# Nanobody mutants against Maturase K

The target was Maturase K from Rotaria sp. Silwood1, possibly a single domain of it.

Target sequence: MNDKIPFEHKLFNVISEDFPFLEFLRICNHYSPKTKEHSLTLITFPYLTLLDLQDAHDDYAELFLLKKNVHLPRLLNLSVQYKSLITITNNFTNDAMDLNSSKLKSLCVCQPFVSPENFHEYFPLL

Starting nanobody, numbered sequentially along the chain: QVQLVESGGGSVQAGGSLRLSCAASGSIYDIVMMAWFRQAPGKGREGVAVIGFVIALADAVKGRFTISQDNAKNTLYLQMNSLKPEDTAMYYCAAITRKDFEINYGGSDRLYYWGQGTQVTVSS

Predicted starting complex, target first:
């Protein structure tokens, strides 16, 4: 019986269960989570305030910052690469309400970029 | 097959420091995550810190404890500063391997490899 849930999603689910009060998470995996499976169980980190994706594959931004995949109700600080910023916003064309970005007080982007005109729709408190 | 051996526990006065070590041996190339857990008297076991392709820290120890690894020695460390009596607990090293996790995920078992534990006692 093949398991259709990717390894990385299963591992984050175990982390959310065994470390339910996490406030800080950095992802250091440079490899993509290897699935295009769209029917994933929702994972919740209810106290996570800082997410650091500087050393992570771009697809981790999509995994963690789409509300359909991971629920991050207290996320305040995000660190990402510019390419990851493009990924989570679908080049600033998607619905900002689908993202875990509405309460961010700090966004660290390690590459220079020019903010688009609709930037505030995604990051209203910046 | 992973074996984990903790060391560095002991008794210390409040405000003091200890450094816990966990030496991993066996099939160490498959390890994707290592962690420290603790179990205080009368409480359940709780996760303290994790390292691997993620780094995470529990709220209660943020700012006081630091998790690190020495990749050359396959040794996990927990530096514990500003210790408080409530940090008194048996501290356990744990590891997850990719292979055993993928084989047994969805069964009834969690596939942490565990060390025997090292006692930390913090007196007032």
């Amino acid at each position: 019986m093949n398991d259709k849930i990717p390894f990385e999603h299963k591992l984050f689910n175990v982390i959310s269960e065994d470390f339910p009060f996490l406030e800080f998470l950095r992802i250091c995996n440079h490899y993509s989570p290897k699935t295009k499976e769209h029917s994933l169980t929702l994972i919740t980190f209810p106290y996570l305030t800082l997410l650091d994706l500087q050393d992570a594959h771009d697809d981790y931004a999509e995994l963690f910052l789409l509300k359909k995949n991971v629920h991050l109700p207290r996320l305040l600080n995000l660190s990402v690469q510019y390419k990851s910023l493009i990924t989570i916003t679908n080049n600033f064309t998607n619905d900002a309400m689908d993202l875990n970005s509405s309460k961010l007080k700090s966004l660290c982007v390690c590459q220079p970029f020019v903010s688009p005109e609709n930037f505030h729709e995604y990051f209203p408190l910046l | 097959q992973v074996q984990l051996v903790e060391s560095g526990g002991g008794s210390v006065q409040a405000g003091g420091s200890l450094r816990l070590s966990c030496a991993a041996s066996g099939s160490i190339y498959d390890i994707v995550m290592m962690a420290w857990f603790r179990q205080a008297p009368g409480k359940g076991r709780e996760g303290v810190a994790v390292i691997g392709f993620v780094i995470a820290l529990a709220d209660a120890v943020k700012g006081r404890f630091t998790i690190s690894q020495d990749n050359a020695k396959n040794t996990l460390y927990l530096q514990m500063n500003s210790l408080k009596p409530e940090d008194t607990a048996m501290y356990y090293c744990a590891a997850i391997t990719r292979k055993d996790f993928e084989i047994n995920y969805g069964g009834s078992d969690r596939l942490y490899y565990w060390g025997q534990g090292t006692q930390v006692t913090v007196s007032s």

All structures were computed rather than measured, so every effect on binding is a prediction.

## F53D/S108G/R110S/Y112E

As a variant of the starting template, F53D/S108G/R110S/Y112E was a far weaker predicted binder. It could not be placed reliably on the target. In the template, CDR2 residue F53 lay against target L11, F12 and N29, and CDR3 residue Y112 hydrogen-bonded to target D18; S108 and R110 had no stable contacts. Putting acids beside a hydrophobic patch and an aspartate may have been costly, but the mutations were not separated.

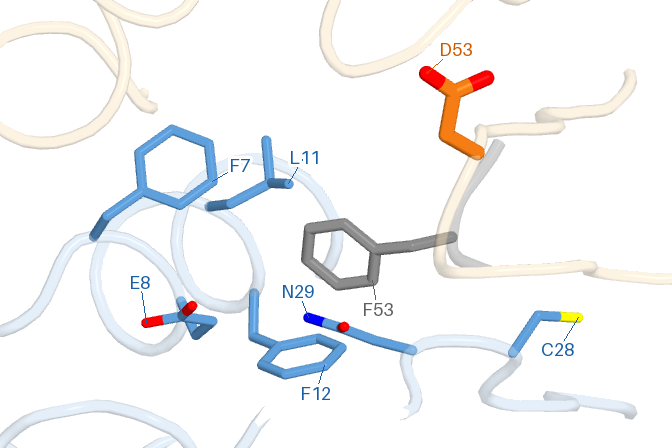
F53D overlaid on the template's pose near target L11, F12, C28 and N29, with the old side chain gray, the new one orange and target residues blue. In every panel, a dashed line is a polar contact in that particular model; the text counts only contacts that most of the models share.

## F53G

In terms of predicted binding, F53G made the nanobody inferior to the template. Glycine only grazed target F7, giving up the ring's packing and a backbone hydrogen bond to target C28. Binder V32, R98 and F101 also left F7, and a new salt bridge from binder R110 to target D18 apparently did not compensate.

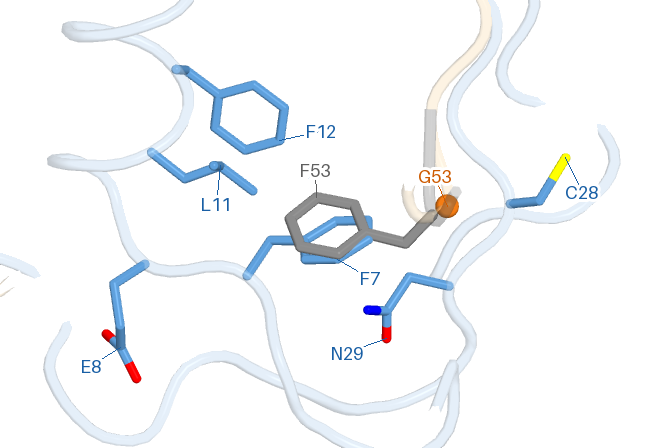
F53G with target F7, L11, F12, C28 and N29.

## Y105F

Following Y105F, the complex showed severely impaired predicted binding. In CDR3, Y105 had rested on target K10 and V14 and hydrogen-bonded to N13. Removing its hydroxyl plausibly cost that bond, but the mutant had no dependable pose to explain so large a drop.

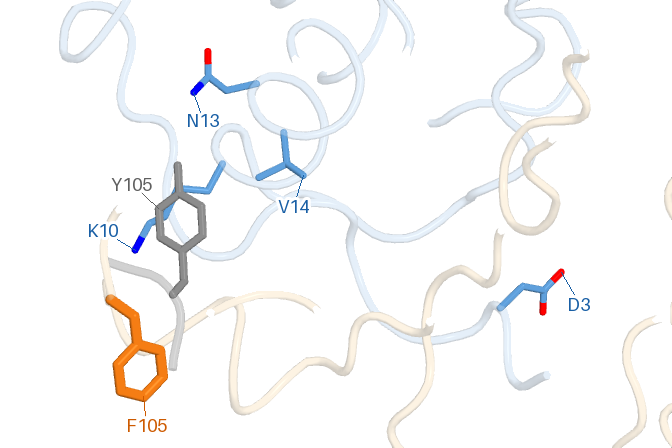
Y105F with target K10, N13 and V14.

## E102D

With the template as the baseline, E102D lowered predicted affinity. The CDR3 glutamate had leaned on target F7, whereas the shorter aspartate made no lasting contact. Binder V32, R98 and F101 lost F7 too, suggesting that side-chain reach helped hold this cluster together.

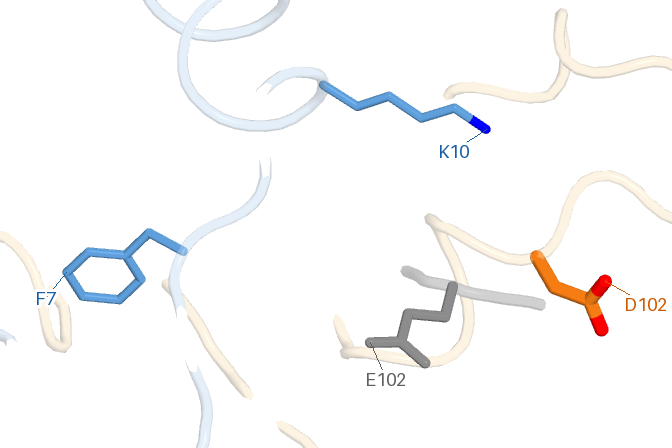
E102D with target F7 and K10.

## V54P

V54P was a weaker modelled binder than the template. The CDR2 valine had nestled against target F12 and L25; proline met I15 instead. The pose shifted, and binder R98, F101 and E102 came away from target F7. Proline's constrained backbone may have fitted poorly beside the target's strand.

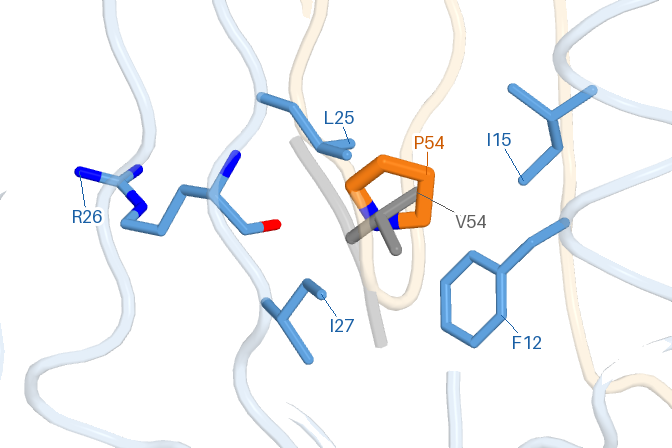
V54P with target F12, I15 and L25.

## F53D/L57Y/F101L/E102D

For target binding, F53D/L57Y/F101L/E102D presumably left the nanobody inferior to the template. D53 only brushed target R26 to C28, and Y57 lost leucine's faint contacts. L101 kept target K10 and L11 but not F7 or V14, while D102 also left F7. Binder Y105 lost target N13 and V14. The damage was too widespread to assign to one mutation.

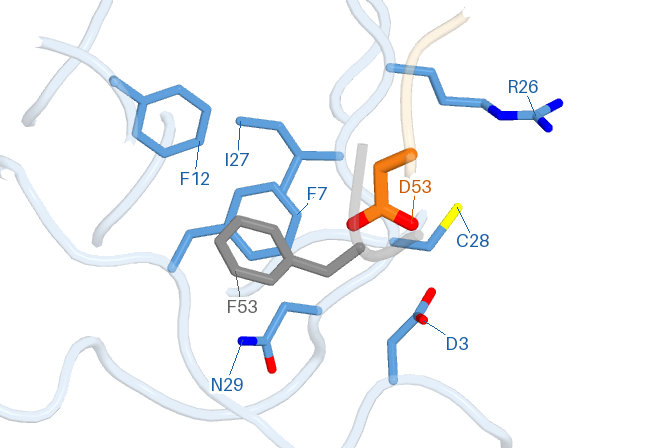
F53D with target F12, R26, I27, C28 and N29.

## F53V/I55F/L57S/Y105F

After F53V/I55F/L57S/Y105F, computed binding was impaired. V53 retained hydrophobic packing but lost the backbone bond to target C28. F55 kept its backbone bond to target R26, and S57 gained one to E23. F105 still touched target K10 and V14 without bonding to N13, so phenylalanine here did not always prevent a defined pose. Binder R98 and E102 lost target F7.

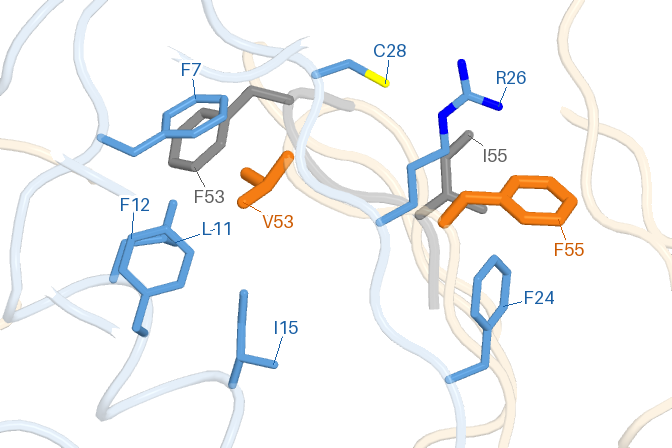
F53V and I55F with target F7, L11, F12, F24 and R26.

## M33L/F53K/L57Y/Y112W

Relative to the template, M33L/F53K/L57Y/Y112W raised predicted affinity. In CDR1, L33 preserved methionine's packing on target L11 and I15. K53 gave up target L11 and F12 but made backbone hydrogen bonds with both C28 and N29. Y57, replacing a loosely engaged leucine, lay on target F24 and made backbone bonds with E23 and F24. W112 kept the hydrogen bond to target D18 and added V14 and F19.

Binder D59 also gained a backbone bond to target F21. More extensive pairing of CDR2 along the target's strand probably helped, although no mutation could be credited alone, and L57Y had appeared in a losing combination. This mutant became the template.

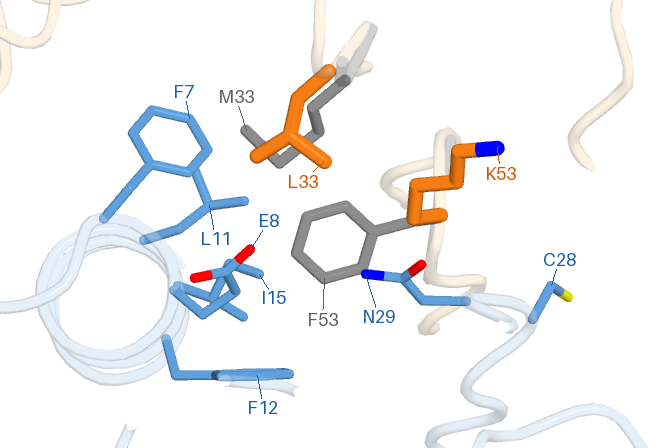
F53K and M33L with target L11, F12, I15, C28 and N29.

## K53M

As a variant of the new template, K53M was a much weaker predicted binder. Methionine reached target D3 and F7 but lost the backbone bond to N29, and binder Y57 lost its bonds to target E23 and F24. The extra packing seemingly came at the expense of strand pairing.

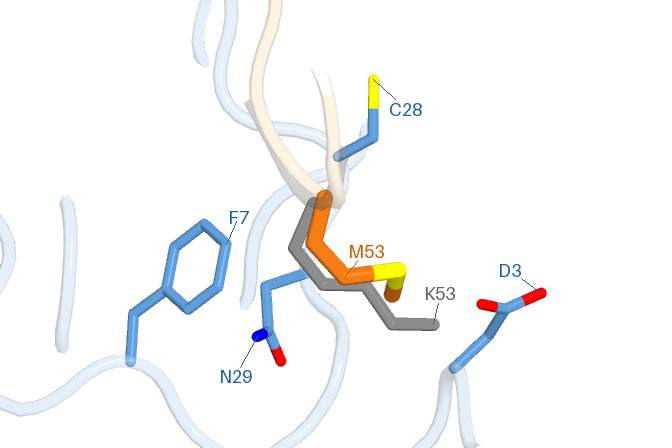
K53M with target D3, F7, C28 and N29.

## D59Q

In terms of binding, D59Q presumably made the nanobody superior to the template. Like aspartate, this CDR2 glutamine made a backbone bond to target F21 and lay against E23, while binder A35 gained target F19. Removing a negative charge beside E23 likely eased repulsion. The mutation was carried forward.

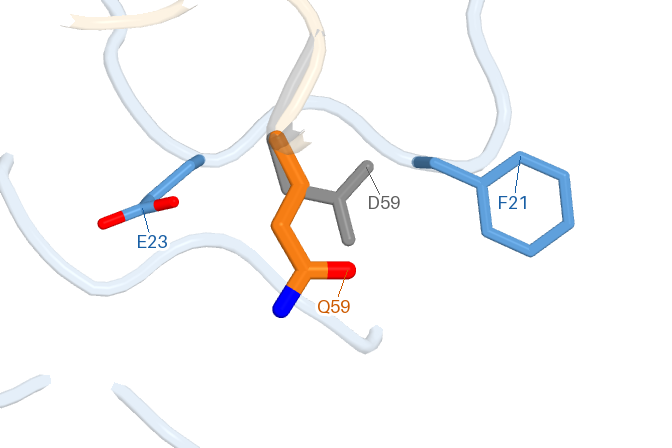
D59Q with target F21 and E23.

## S108G

Following S108G, the complex showed improved predicted binding. In this template, S108 had touched target V14 and hydrogen-bonded to D18; glycine did neither. However, binder E102 gained a salt bridge to target K10, and Y105 regained N13 and V14. Glycine may have let CDR3 settle more favorably, a benefit not evident in the first multiple mutant. This became the template.

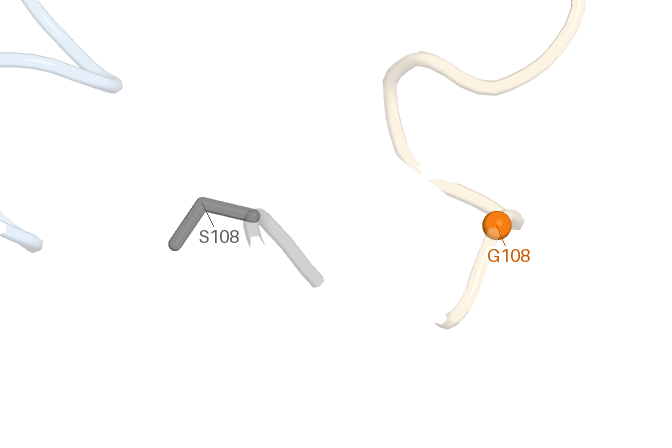
S108G with the old binder overlaid on the new pose and no target residue near enough to draw.

## K53D/D109N/L111F/W112D

Against the template, K53D/D109N/L111F/W112D sharply lowered predicted affinity. D53 kept lysine's backbone bonds, and position 109 remained unengaged. F111 only skimmed target V14, where leucine had packed, and D112 lost tryptophan's hold on target D18 and F19. Those losses, with possible repulsion from D18, offered a plausible but untested explanation.

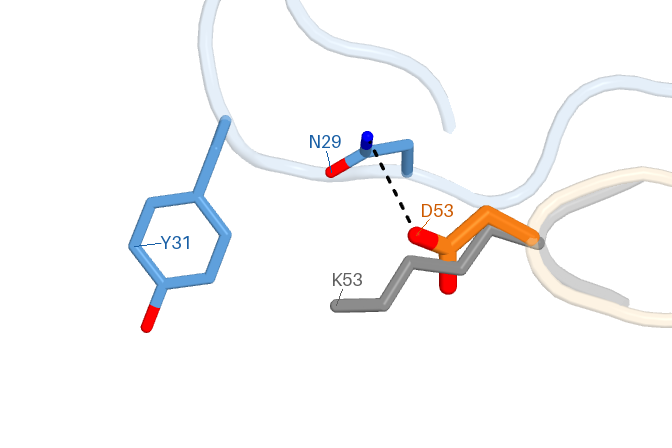
K53D with target N29 and Y31.

## I55Q

I55Q was a weaker predicted binder than the template. The backbone bond to target R26 survived, while neighboring binder V54 traded target I27 for I15. Isoleucine's preference for strand conformations might have mattered, but the contacts gave no clear cause.

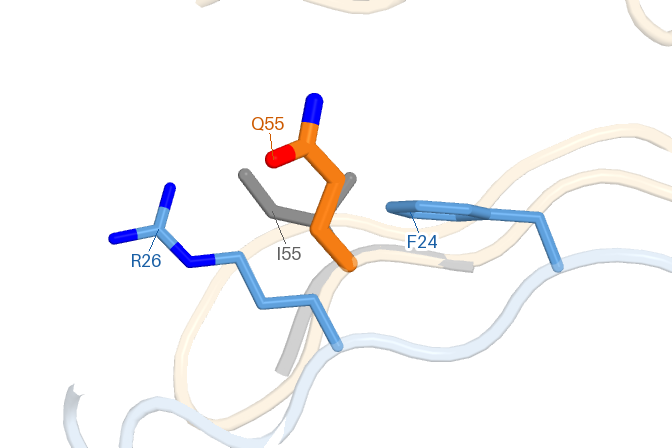
I55Q with target F24 and R26.

## L33F/R98F/Y105W/L111H

In modelled binding, L33F/R98F/Y105W/L111H made the nanobody far inferior to the template. F33 added target F7 to its contacts, F98 moved from F7 to I5, and H111 stayed on V14. W105 kept only target K10, losing N13 and V14. Binder V54 lost target F12, F101 lost F7, and the E102 salt bridge broke. The new rings may together have crowded the target's helix.

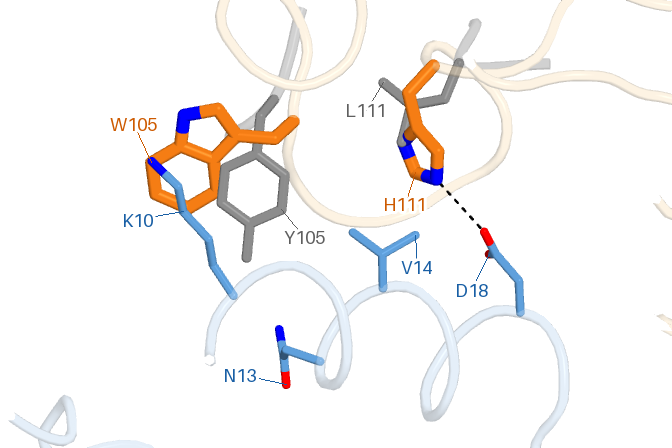
Y105W and L111H with target K10, N13, V14 and D18.

## L33N/I55N/Y57H/A58M

After L33N/I55N/Y57H/A58M, predicted binding was greatly impaired. N55 and H57 preserved their backbone bonds, and M58 stayed as peripheral as alanine. Polar N33, however, scarcely reached target L11 and lost I15. Binder A35 left target F19, and K53 lost its bond to N29. Poorer hydrophobic packing was a likely contributor.

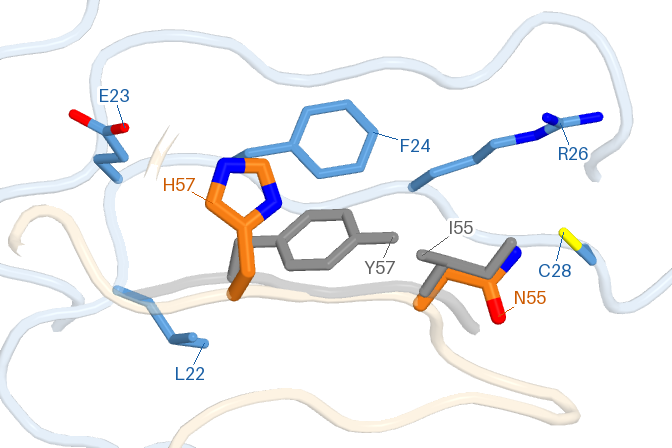
Y57H and I55N with target L22, E23, F24 and R26.

## A56I

With the template as the baseline, A56I greatly lowered predicted affinity. The CDR2 alanine had fitted against target L22 and L25, and isoleucine additionally reached I15 and F19. Yet binder L33 lost I15, A35 lost F19, and Q59 lost its backbone bond to F21. The bulkier residue probably wedged its neighbors away.

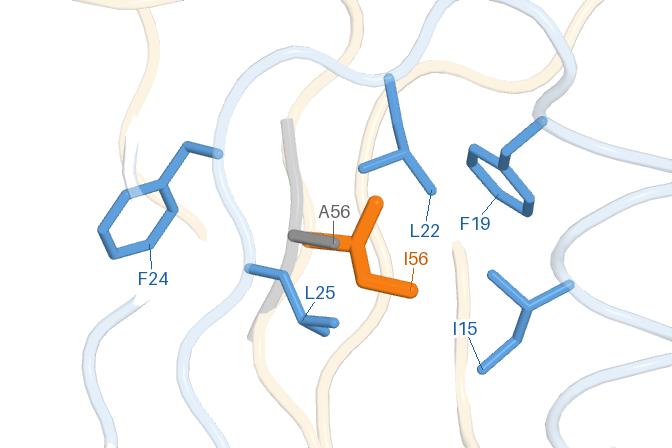
A56I with target I15, F19, L22 and L25.

## Final design

The best design was M33L/F53K/L57Y/D59Q/S108G/Y112W, with a confidently modelled interface and far better predicted binding than the start.

Final sequence: QVQLVESGGGSVQAGGSLRLSCAASGSIYDIVLMAWFRQAPGKGREGVAVIGKVIAYAQAVKGRFTISQDNAKNTLYLQMNSLKPEDTAMYYCAAITRKDFEINYGGGDRLWYWGQGTQVTVSS

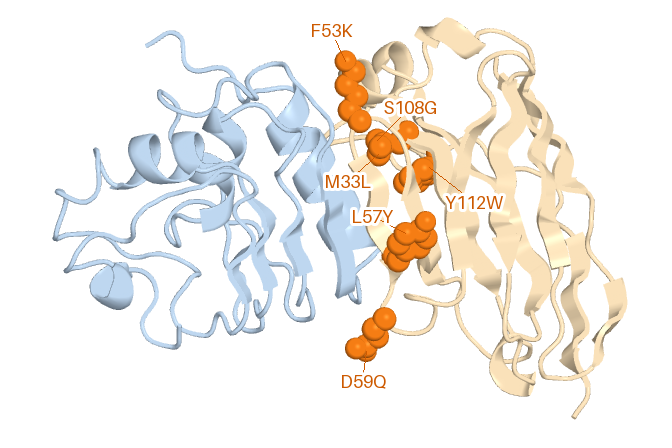
The final complex, with the target pale blue, the binder pale orange and mutated side chains as orange spheres.

## What the target wanted

The predictions favored a CDR2 paired with the target's backbone from F21 to N29, through binder K53, I55, Y57 and Q59. They preferred lysine to methionine at 53, isoleucine to glutamine at 55, and a neutral residue at 59 beside target E23. Between these, binder V54 and a small A56 fitted the hydrophobic surface around target L25.

Along the target's helix, they favored hydrophobic L33 on L11 and I15, aromatic F101 across F7 to V14, a glutamate at 102 long enough to reach K10, and tyrosine at 105 for N13 and V14. Glycine suited binder position 108, and W112 combined a hydrogen bond to target D18 with packing on F19. Support for L33, Y57, F101 and W112 came only from contacts and combined mutations.

The predictions disfavored proline at 54, bulk at 56, glycine at 53 and, within combinations, acids at 53 or 112. Added contacts at one position tended not to pay when they loosened the strand pairing or displaced neighbors from the helix.